Minibinder variants against a bacterial glutaredoxin

Target glutaredoxin: MAKVEIYTKAYCPYCMRAVMLLRQKQVAYNEYRIDQQPELRPQMLERANGGSTVPQIFINDQHIGGCDEMMALEARGELDPLLA

Starting binder, 83 residues: SNLRRRRIRRRAKKARKKLKKAKRLAKKINASEDINWLIEVLEKTLKKLEKEEDDDEAEEKVNALEEIFEIFFEFIEAFEAAQ

Backbone model:
């Protein structure tokens, strides 16, 4: 099973959209709330090659990007193979 | 500022009414756990908005509420279509 990590914050609709897709696919994921633990923001920035917005999604340590990027993979049928 | 705060309060009252209807709908259709989780998020956000005294923070929360309601009804529509 793929290792899925997502960085989020409170009051973030794009974060909610991304999480809902993962939940619909019944994928276990680790959620990092950068608003609850400030040390997570520099961690996210380093892993996302400077991507500073949430959400940021990683699958098996590969940087997917944010909500739009994950949605695009899903629309192309490319997300399920990554999650397998 | 006074006008801005009054508009935020109206949007919050509208959101509270909308949340009550969303809860009834979710229960009536035996909505999935994901839809019920969205209701939990909406409720928590609205409670924080009702206690928020900073206008910028309050507007952020009401904007988020309105967008999360859009997500909620998208999932309701999808759920009903799958029946």
């Amino acid at each position: 099973m793929a290792k899925v990590e997502i960085y989020t914050k409170a009051y973030c609709p794009y974060c909610m959209r991304a999480v809902m897709l993962l939940r619909q696919k019944q994928v276990a994921y680790n959620e990092y709330r950068i608003d609850q633990q400030p040390e997570l923001r520099p961690q996210m920035l380093e892993r996302a090659n400077g991507g500073s917005t949430v959400p940021q999604i990683f699958i098996n340590d590969q940087h997917i990007g944010g909500c739009d990027e994950m949605m695009a993979l899903e629309a192309r049928g490319e997300l399920d193979p990554l999650l397998a | 500022s006074n006008l801005r705060r009054r508009r935020i309060r109206r949007r919050a009252k509208k959101a509270r009414k909308k949340l009550k209807k969303a809860k009834r709908l979710a229960k009536k259709i035996n909505a999935s756990e994901d839809i019920n989780w969205l209701i939990e998020v909406l409720e928590k956000t609205l409670k924080k908005l009702e206690k928020e005294e900073d206008d910028d923070e309050a507007e952020e929360k009401v904007n988020a509420l309105e967008e999360i309601f859009e997500i909620f009804f998208e999932f309701i529509e999808a759920f009903e279509a799958a029946q």

The site on the target comprises loop residues Tyr11 and Cys12 and the helical residues Pro13, Tyr14, Met16, Arg17, Val19, Met20, Leu21, Arg23 and Gln24. All structures and effects on binding are computed, not measured. Each mutant is made by editing the template, meaning the best binder so far. The first template is the starting design, which cannot be placed on the target with confidence.

The first mutant is p.Lys48Arg, in binder helix 2, where Lys48 has no assignable contacts. It ranks about level with the template and is not kept. The pose remains uncertain, and exchanging one positive side chain for another probably changes little.

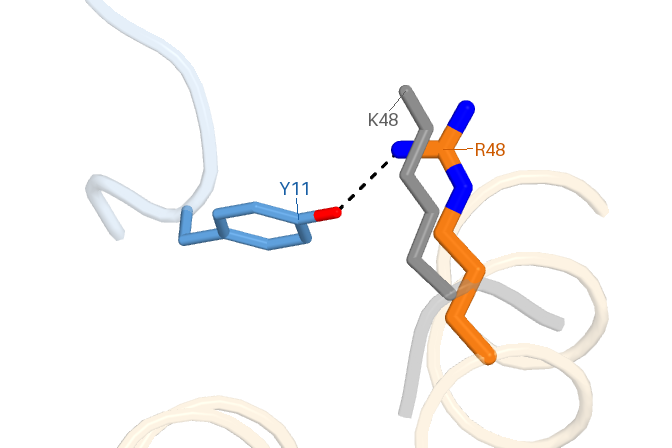
The p.Lys48Arg edit and target Tyr11, with the old side chain in gray, the new one in orange and the target in blue. Throughout, dashed lines are the polar contacts of just the one model drawn; the discussion ignores those that don't recur across predictions.

In helix 1, p.Asn2Arg replaces another residue with no known partner. The prediction is essentially unchanged, and the template stays. Adding a charge near the binder's N terminus leaves the binding mode unresolved.

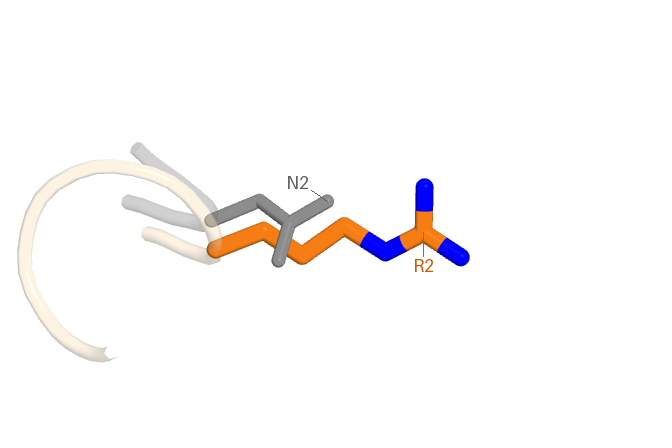
The p.Asn2Arg edit, with no target residue near enough to draw.

The edit p.Ala64Phe puts an aromatic ring on helix 3, where the alanine has no defined contacts. This mutant ranks far better and becomes the template. The binder now takes a definite position, with Phe64 against target Tyr11, Cys12, Pro13 and Met16. The ring likely anchors it by covering a nonpolar patch too broad for a methyl group.

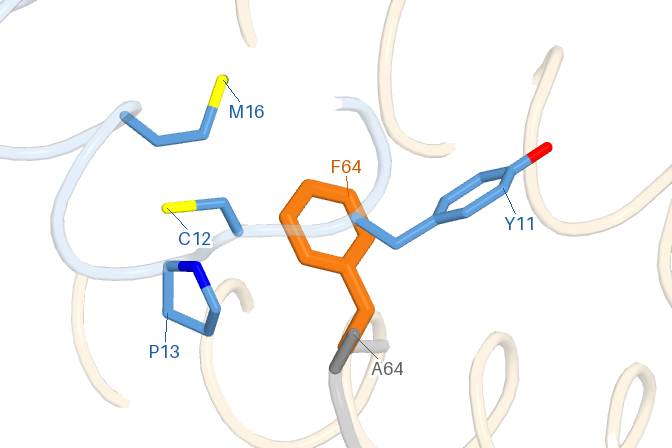
The p.Ala64Phe edit with target Tyr11, Cys12, Pro13 and Met16.

Next, p.Leu38Lys changes a helix 2 leucine that rests on target Met20. The mutant is predicted to bind far worse and is dropped. It has no reliable pose, plausibly because burying a charge against methionine costs the lysine its water and offers nothing in return.

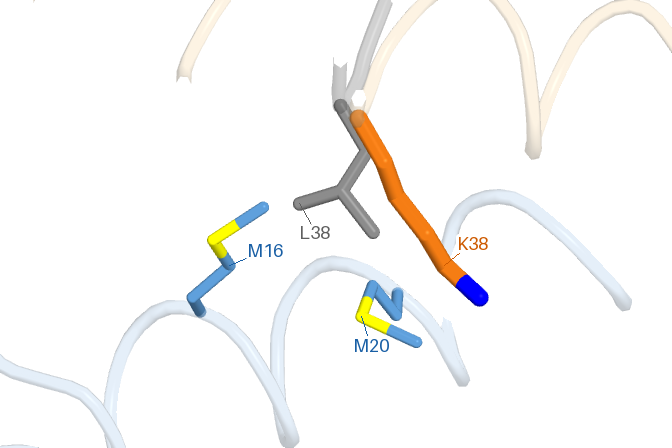
The p.Leu38Lys edit with target Met16 and Met20.

The mutant p.Ile68Tyr + p.Phe75His alters helix 3, where Ile68 touches target Met16 and Phe75 touches target Met20. It comes out far behind in the prediction, so the template stands. The binder's placement becomes uncertain again. Tyrosine may crowd the interface, and histidine may be too polar for the methionine surface, but their effects cannot be separated here.

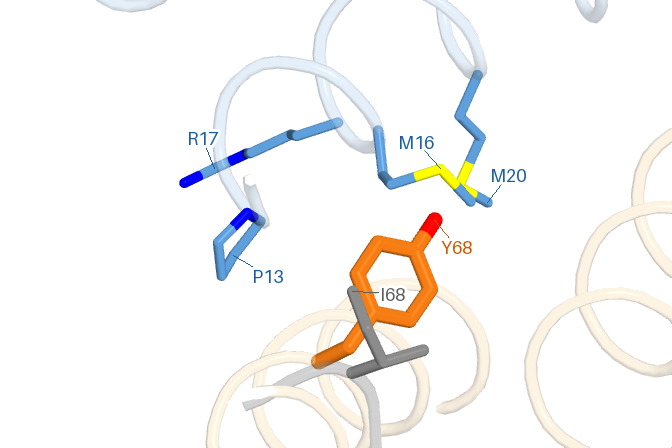
The p.Ile68Tyr edit with target Pro13, Met16, Arg17 and Met20.

With p.Asp34Ala, helix 2 exchanges an aspartate that lies against target Arg23 and forms a salt bridge with it. Predicted affinity is much higher, and the edit is carried forward. Ala34 contacts target Met20 and Arg23, while binder Glu33 takes over the salt bridge. Alanine probably suits both the helix and the nearby methionine better than aspartate, which holds its charge close to the backbone.

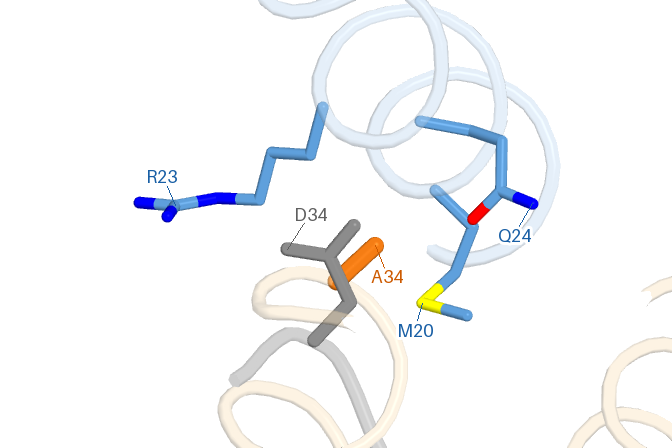
The p.Asp34Ala edit with target Met20, Arg23 and Gln24.

The edit p.Leu38Ala shortens the leucine that meets target Met20. The mutant ranks better and is the new template. Ala38 still reaches that methionine, and binder Phe72 now does too. A small nonpolar residue may let the surrounding side chains settle closer, without the charge that lysine brings.

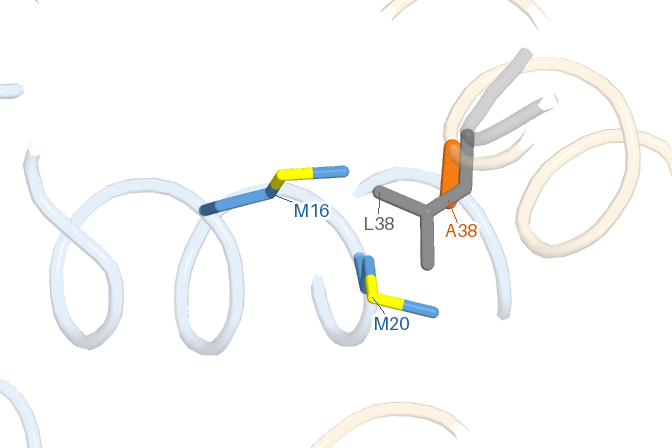
The p.Leu38Ala edit with target Met16 and Met20.

In p.Phe72Leu, leucine replaces that helix 3 ring beside target Met20. The ranking hardly moves, and Phe72 is retained. Leu72 only grazes the methionine. Binder Glu33 and Phe75 gain packing with target Arg23 and Leu21, respectively, while binder Ser32 loses its hydrogen bond to target Gln24. These shifts may offset one another.

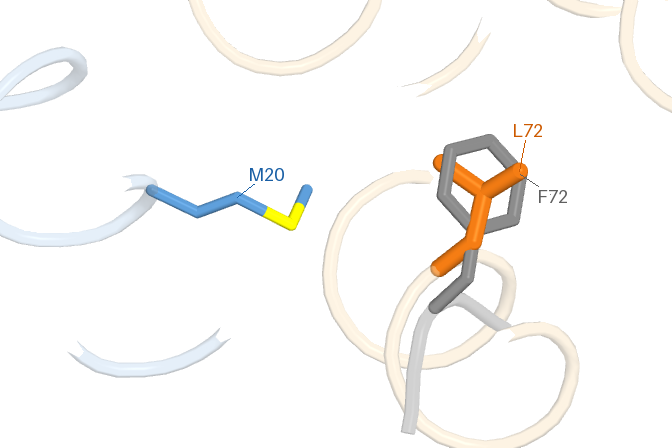
The p.Phe72Leu edit with target Met20.

Farther along helix 3, p.Phe79Glu replaces a ring that just brushes target Gln24. The mutant is about even with the template and is set aside. Glu79 makes no lasting target contact, and the hydrogen bond from binder Ser32 is again absent. This position seems peripheral enough to tolerate a charge.

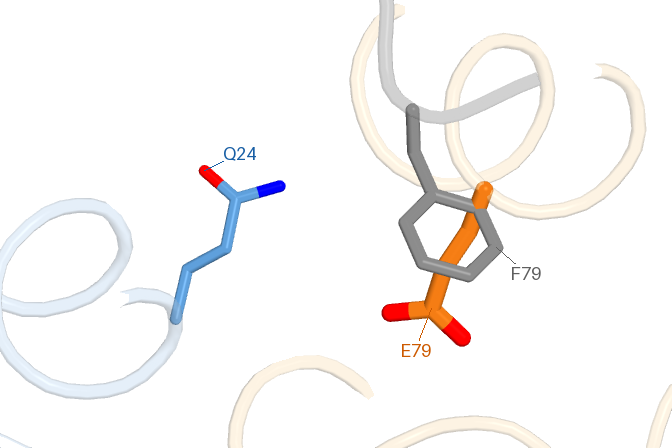
The p.Phe79Glu edit with target Gln24.

The edit p.Phe75Leu changes a helix 3 ring lying across target Arg17, Met20 and Gln24. Predicted affinity is lower, so Phe75 stays. Leu75 has no consistent partner, binder Ile71 leaves target Pro13 and Arg17, and binder Ser32 loses its bond to target Gln24. Nonpolar character alone appears insufficient here, and the ring's reach likely matters.

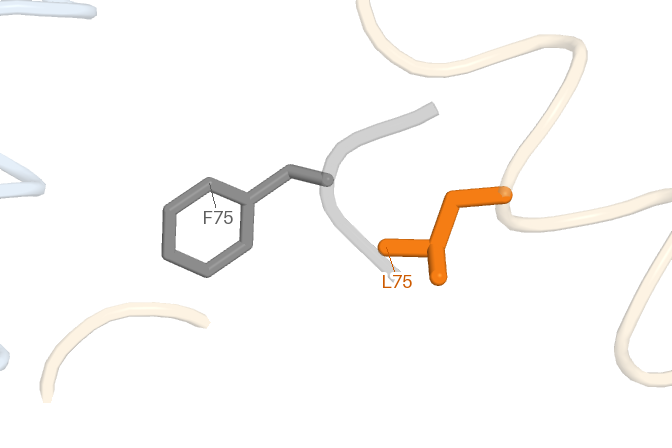
The p.Phe75Leu edit, with the old binder overlaid on the new pose and no target residue near enough to draw.

The mutant p.Glu67Met replaces a helix 3 glutamate that touches target Pro13. It ranks about the same and is not adopted. Met67 spans target Pro13 and Tyr14, but binder Phe72 parts from target Met20, perhaps cancelling any benefit.

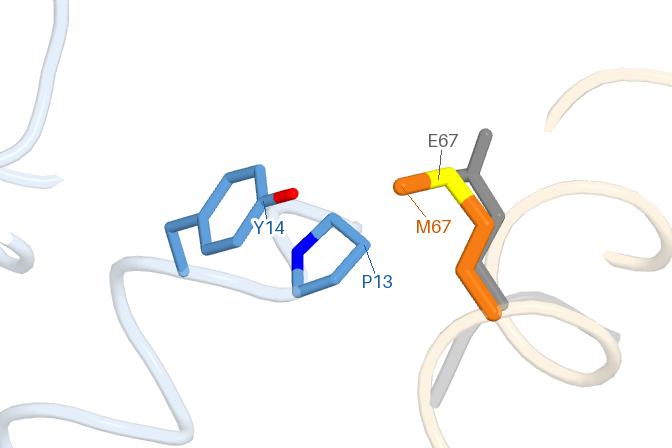
The p.Glu67Met edit with target Pro13 and Tyr14.

In p.Glu67Met + p.Ile68Ala, the same edit beside target Pro13 is joined by trimming an isoleucine that contacts target Pro13 and Met16. The pair comes out ahead in the prediction, and both edits enter the template. Met67 again covers target Pro13 and Tyr14, and Ala68 sits on target Met16. Binder Ile71 gains contact with that methionine as binder Val41 and Phe64 lose it, and binder Phe72 leaves target Met20. Since p.Glu67Met alone is neutral, the gain points to Ala68, at least alongside Met67. A small side chain may leave more room for target Met16, consistent with the poor showing of the Tyr68 double mutant.

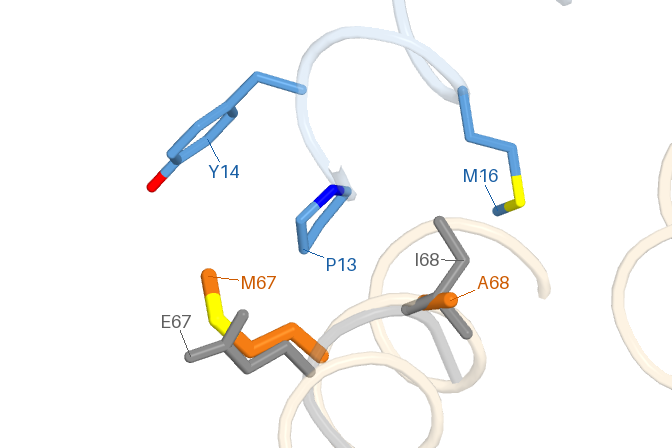
The p.Glu67Met + p.Ile68Ala edits with target Pro13, Tyr14 and Met16.

The edit p.Phe79Leu replaces a ring that now rests against target Gln24. Predicted binding is much the same, leaving the template in place. Leu79 keeps the contact, binder Phe75 gains target Leu21, and binder Ala34 loses target Met20. As with glutamate, the identity of residue 79 seems to matter little.

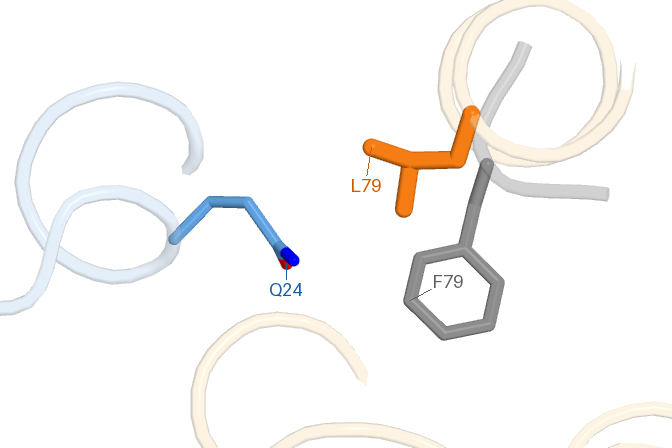
The p.Phe79Leu edit with target Gln24.

The mutant p.Ala34Glu + p.Ile71Val involves both contacting helices. Ala34 touches target Met20, Arg23 and Gln24, and Ile71 touches target Pro13, Met16 and Arg17. The result is a near tie, and neither edit is kept. Glu34 retains alanine's partners, while Val71 no longer reaches the proline. Binder Leu42 gains target Met16, but binder Ser32 and Glu74 lose their polar links to target Gln24 and Arg17. Unless the edits mask each other, position 34 accepts a negative charge, so aspartate's drawback may be its short reach or weak helix preference.

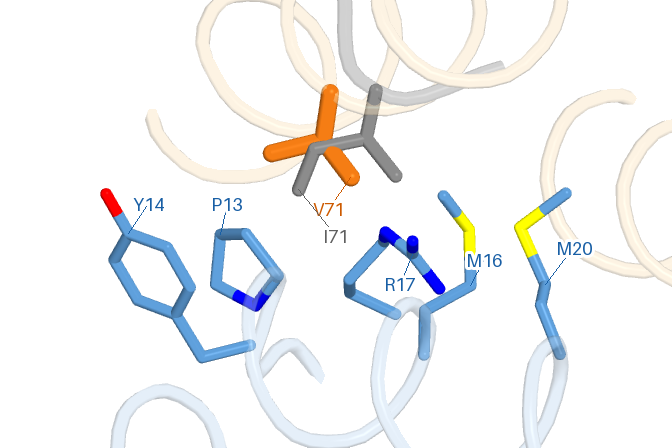
The p.Ile71Val edit with target Pro13, Tyr14, Met16, Arg17 and Met20.

In helix 2, p.Glu33Asp shortens the acid that both lies along target Arg23 and pairs with its charge. There is no real change in rank, and Glu33 remains. Asp33 holds the salt bridge without the packing, suggesting that the extra length adds little.

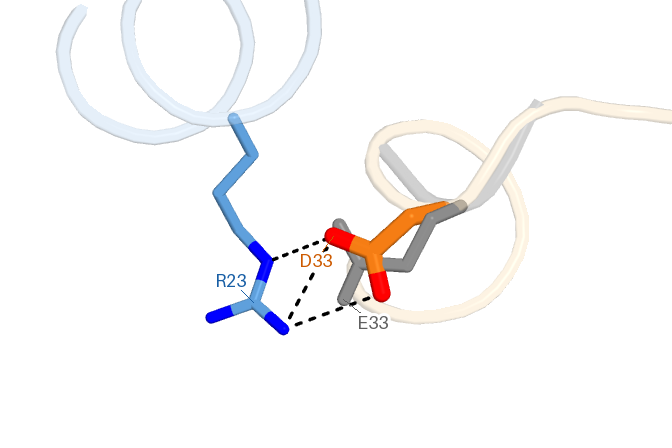
The p.Glu33Asp edit with target Arg23.

The mutant p.Lys61Trp + p.Met67Trp adds large rings to helix 3, where Lys61 meets target Tyr11 and Met67 meets target Pro13 and Tyr14. It is inferior by the score and is discarded. Trp61 keeps the contact with target Tyr11 and adds a hydrogen bond to it, whereas Trp67 touches only target Pro13. Rigid indoles may fit this region less well than flexible chains, though either edit could be responsible.

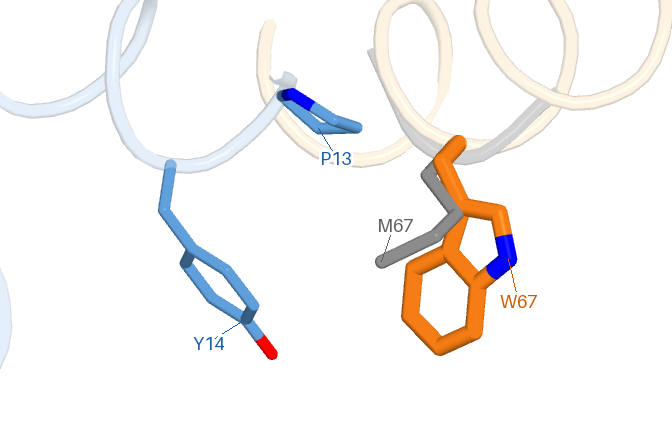
The p.Met67Trp edit with target Pro13 and Tyr14.

The edit p.Ile71Gln puts an amide where isoleucine contacts target Pro13, Met16 and Arg17. The mutant is predicted to bind about as well as the template, which is unchanged. Gln71 lies against target Tyr14 and Arg17 and hydrogen bonds to the arginine. Binder Leu42, Phe72 and Phe75 gain target Met16, Met20 and Arg17, respectively, while binder Met67 loses target Tyr14. The new contacts probably compensate for those given up.

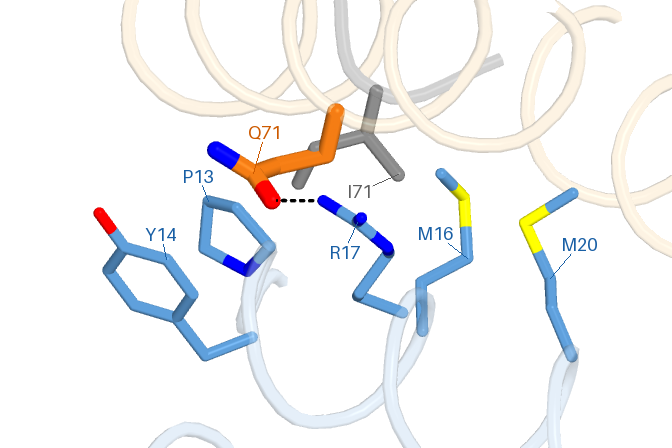
The p.Ile71Gln edit with target Pro13, Tyr14, Met16, Arg17 and Met20.

The best design overall is p.Asp34Ala + p.Leu38Ala + p.Ala64Phe + p.Glu67Met + p.Ile68Ala. It ranks far better than the start, and its interface is predicted with confidence.

Final binder: SNLRRRRIRRRAKKARKKLKKAKRLAKKINASEAINWAIEVLEKTLKKLEKEEDDDEAEEKVNFLEMAFEIFFEFIEAFEAAQ

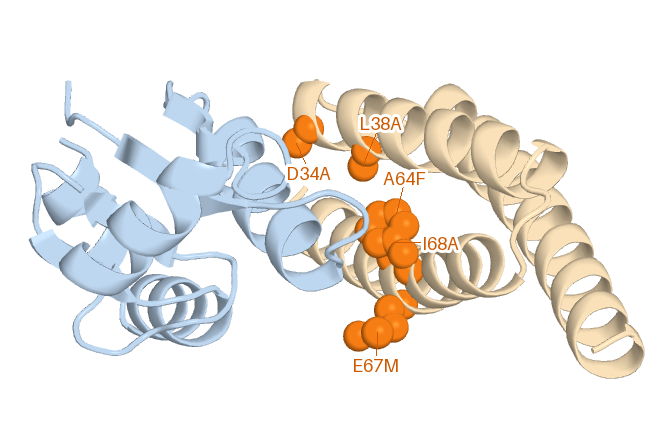
The final complex, with the target in pale blue, the binder in pale orange and side chains that differ from the start as orange spheres.

Against this glutaredoxin, the predictions favor aromatic anchors flanking small nonpolar residues. Binder Phe64 covers target Tyr11, Cys12 and Pro13, and binder Phe75 covers target Met20 and Gln24. Alanines at binder positions 34, 38 and 68 suit the surface around target Met16 and Met20. Binder Trp37 also lies across this surface, although no mutant tests it. Acids pair with the arginines: glutamate or aspartate at binder position 33 with target Arg23, and binder Glu74 with target Arg17. Binder positions 67, 71, 72 and 79 allow some variety.

The predictions disfavor aspartate at binder position 34, lysine at 38 and leucine at 75. They also disfavor Tyr68 with His75 and Trp61 with Trp67, each judged only as a pair.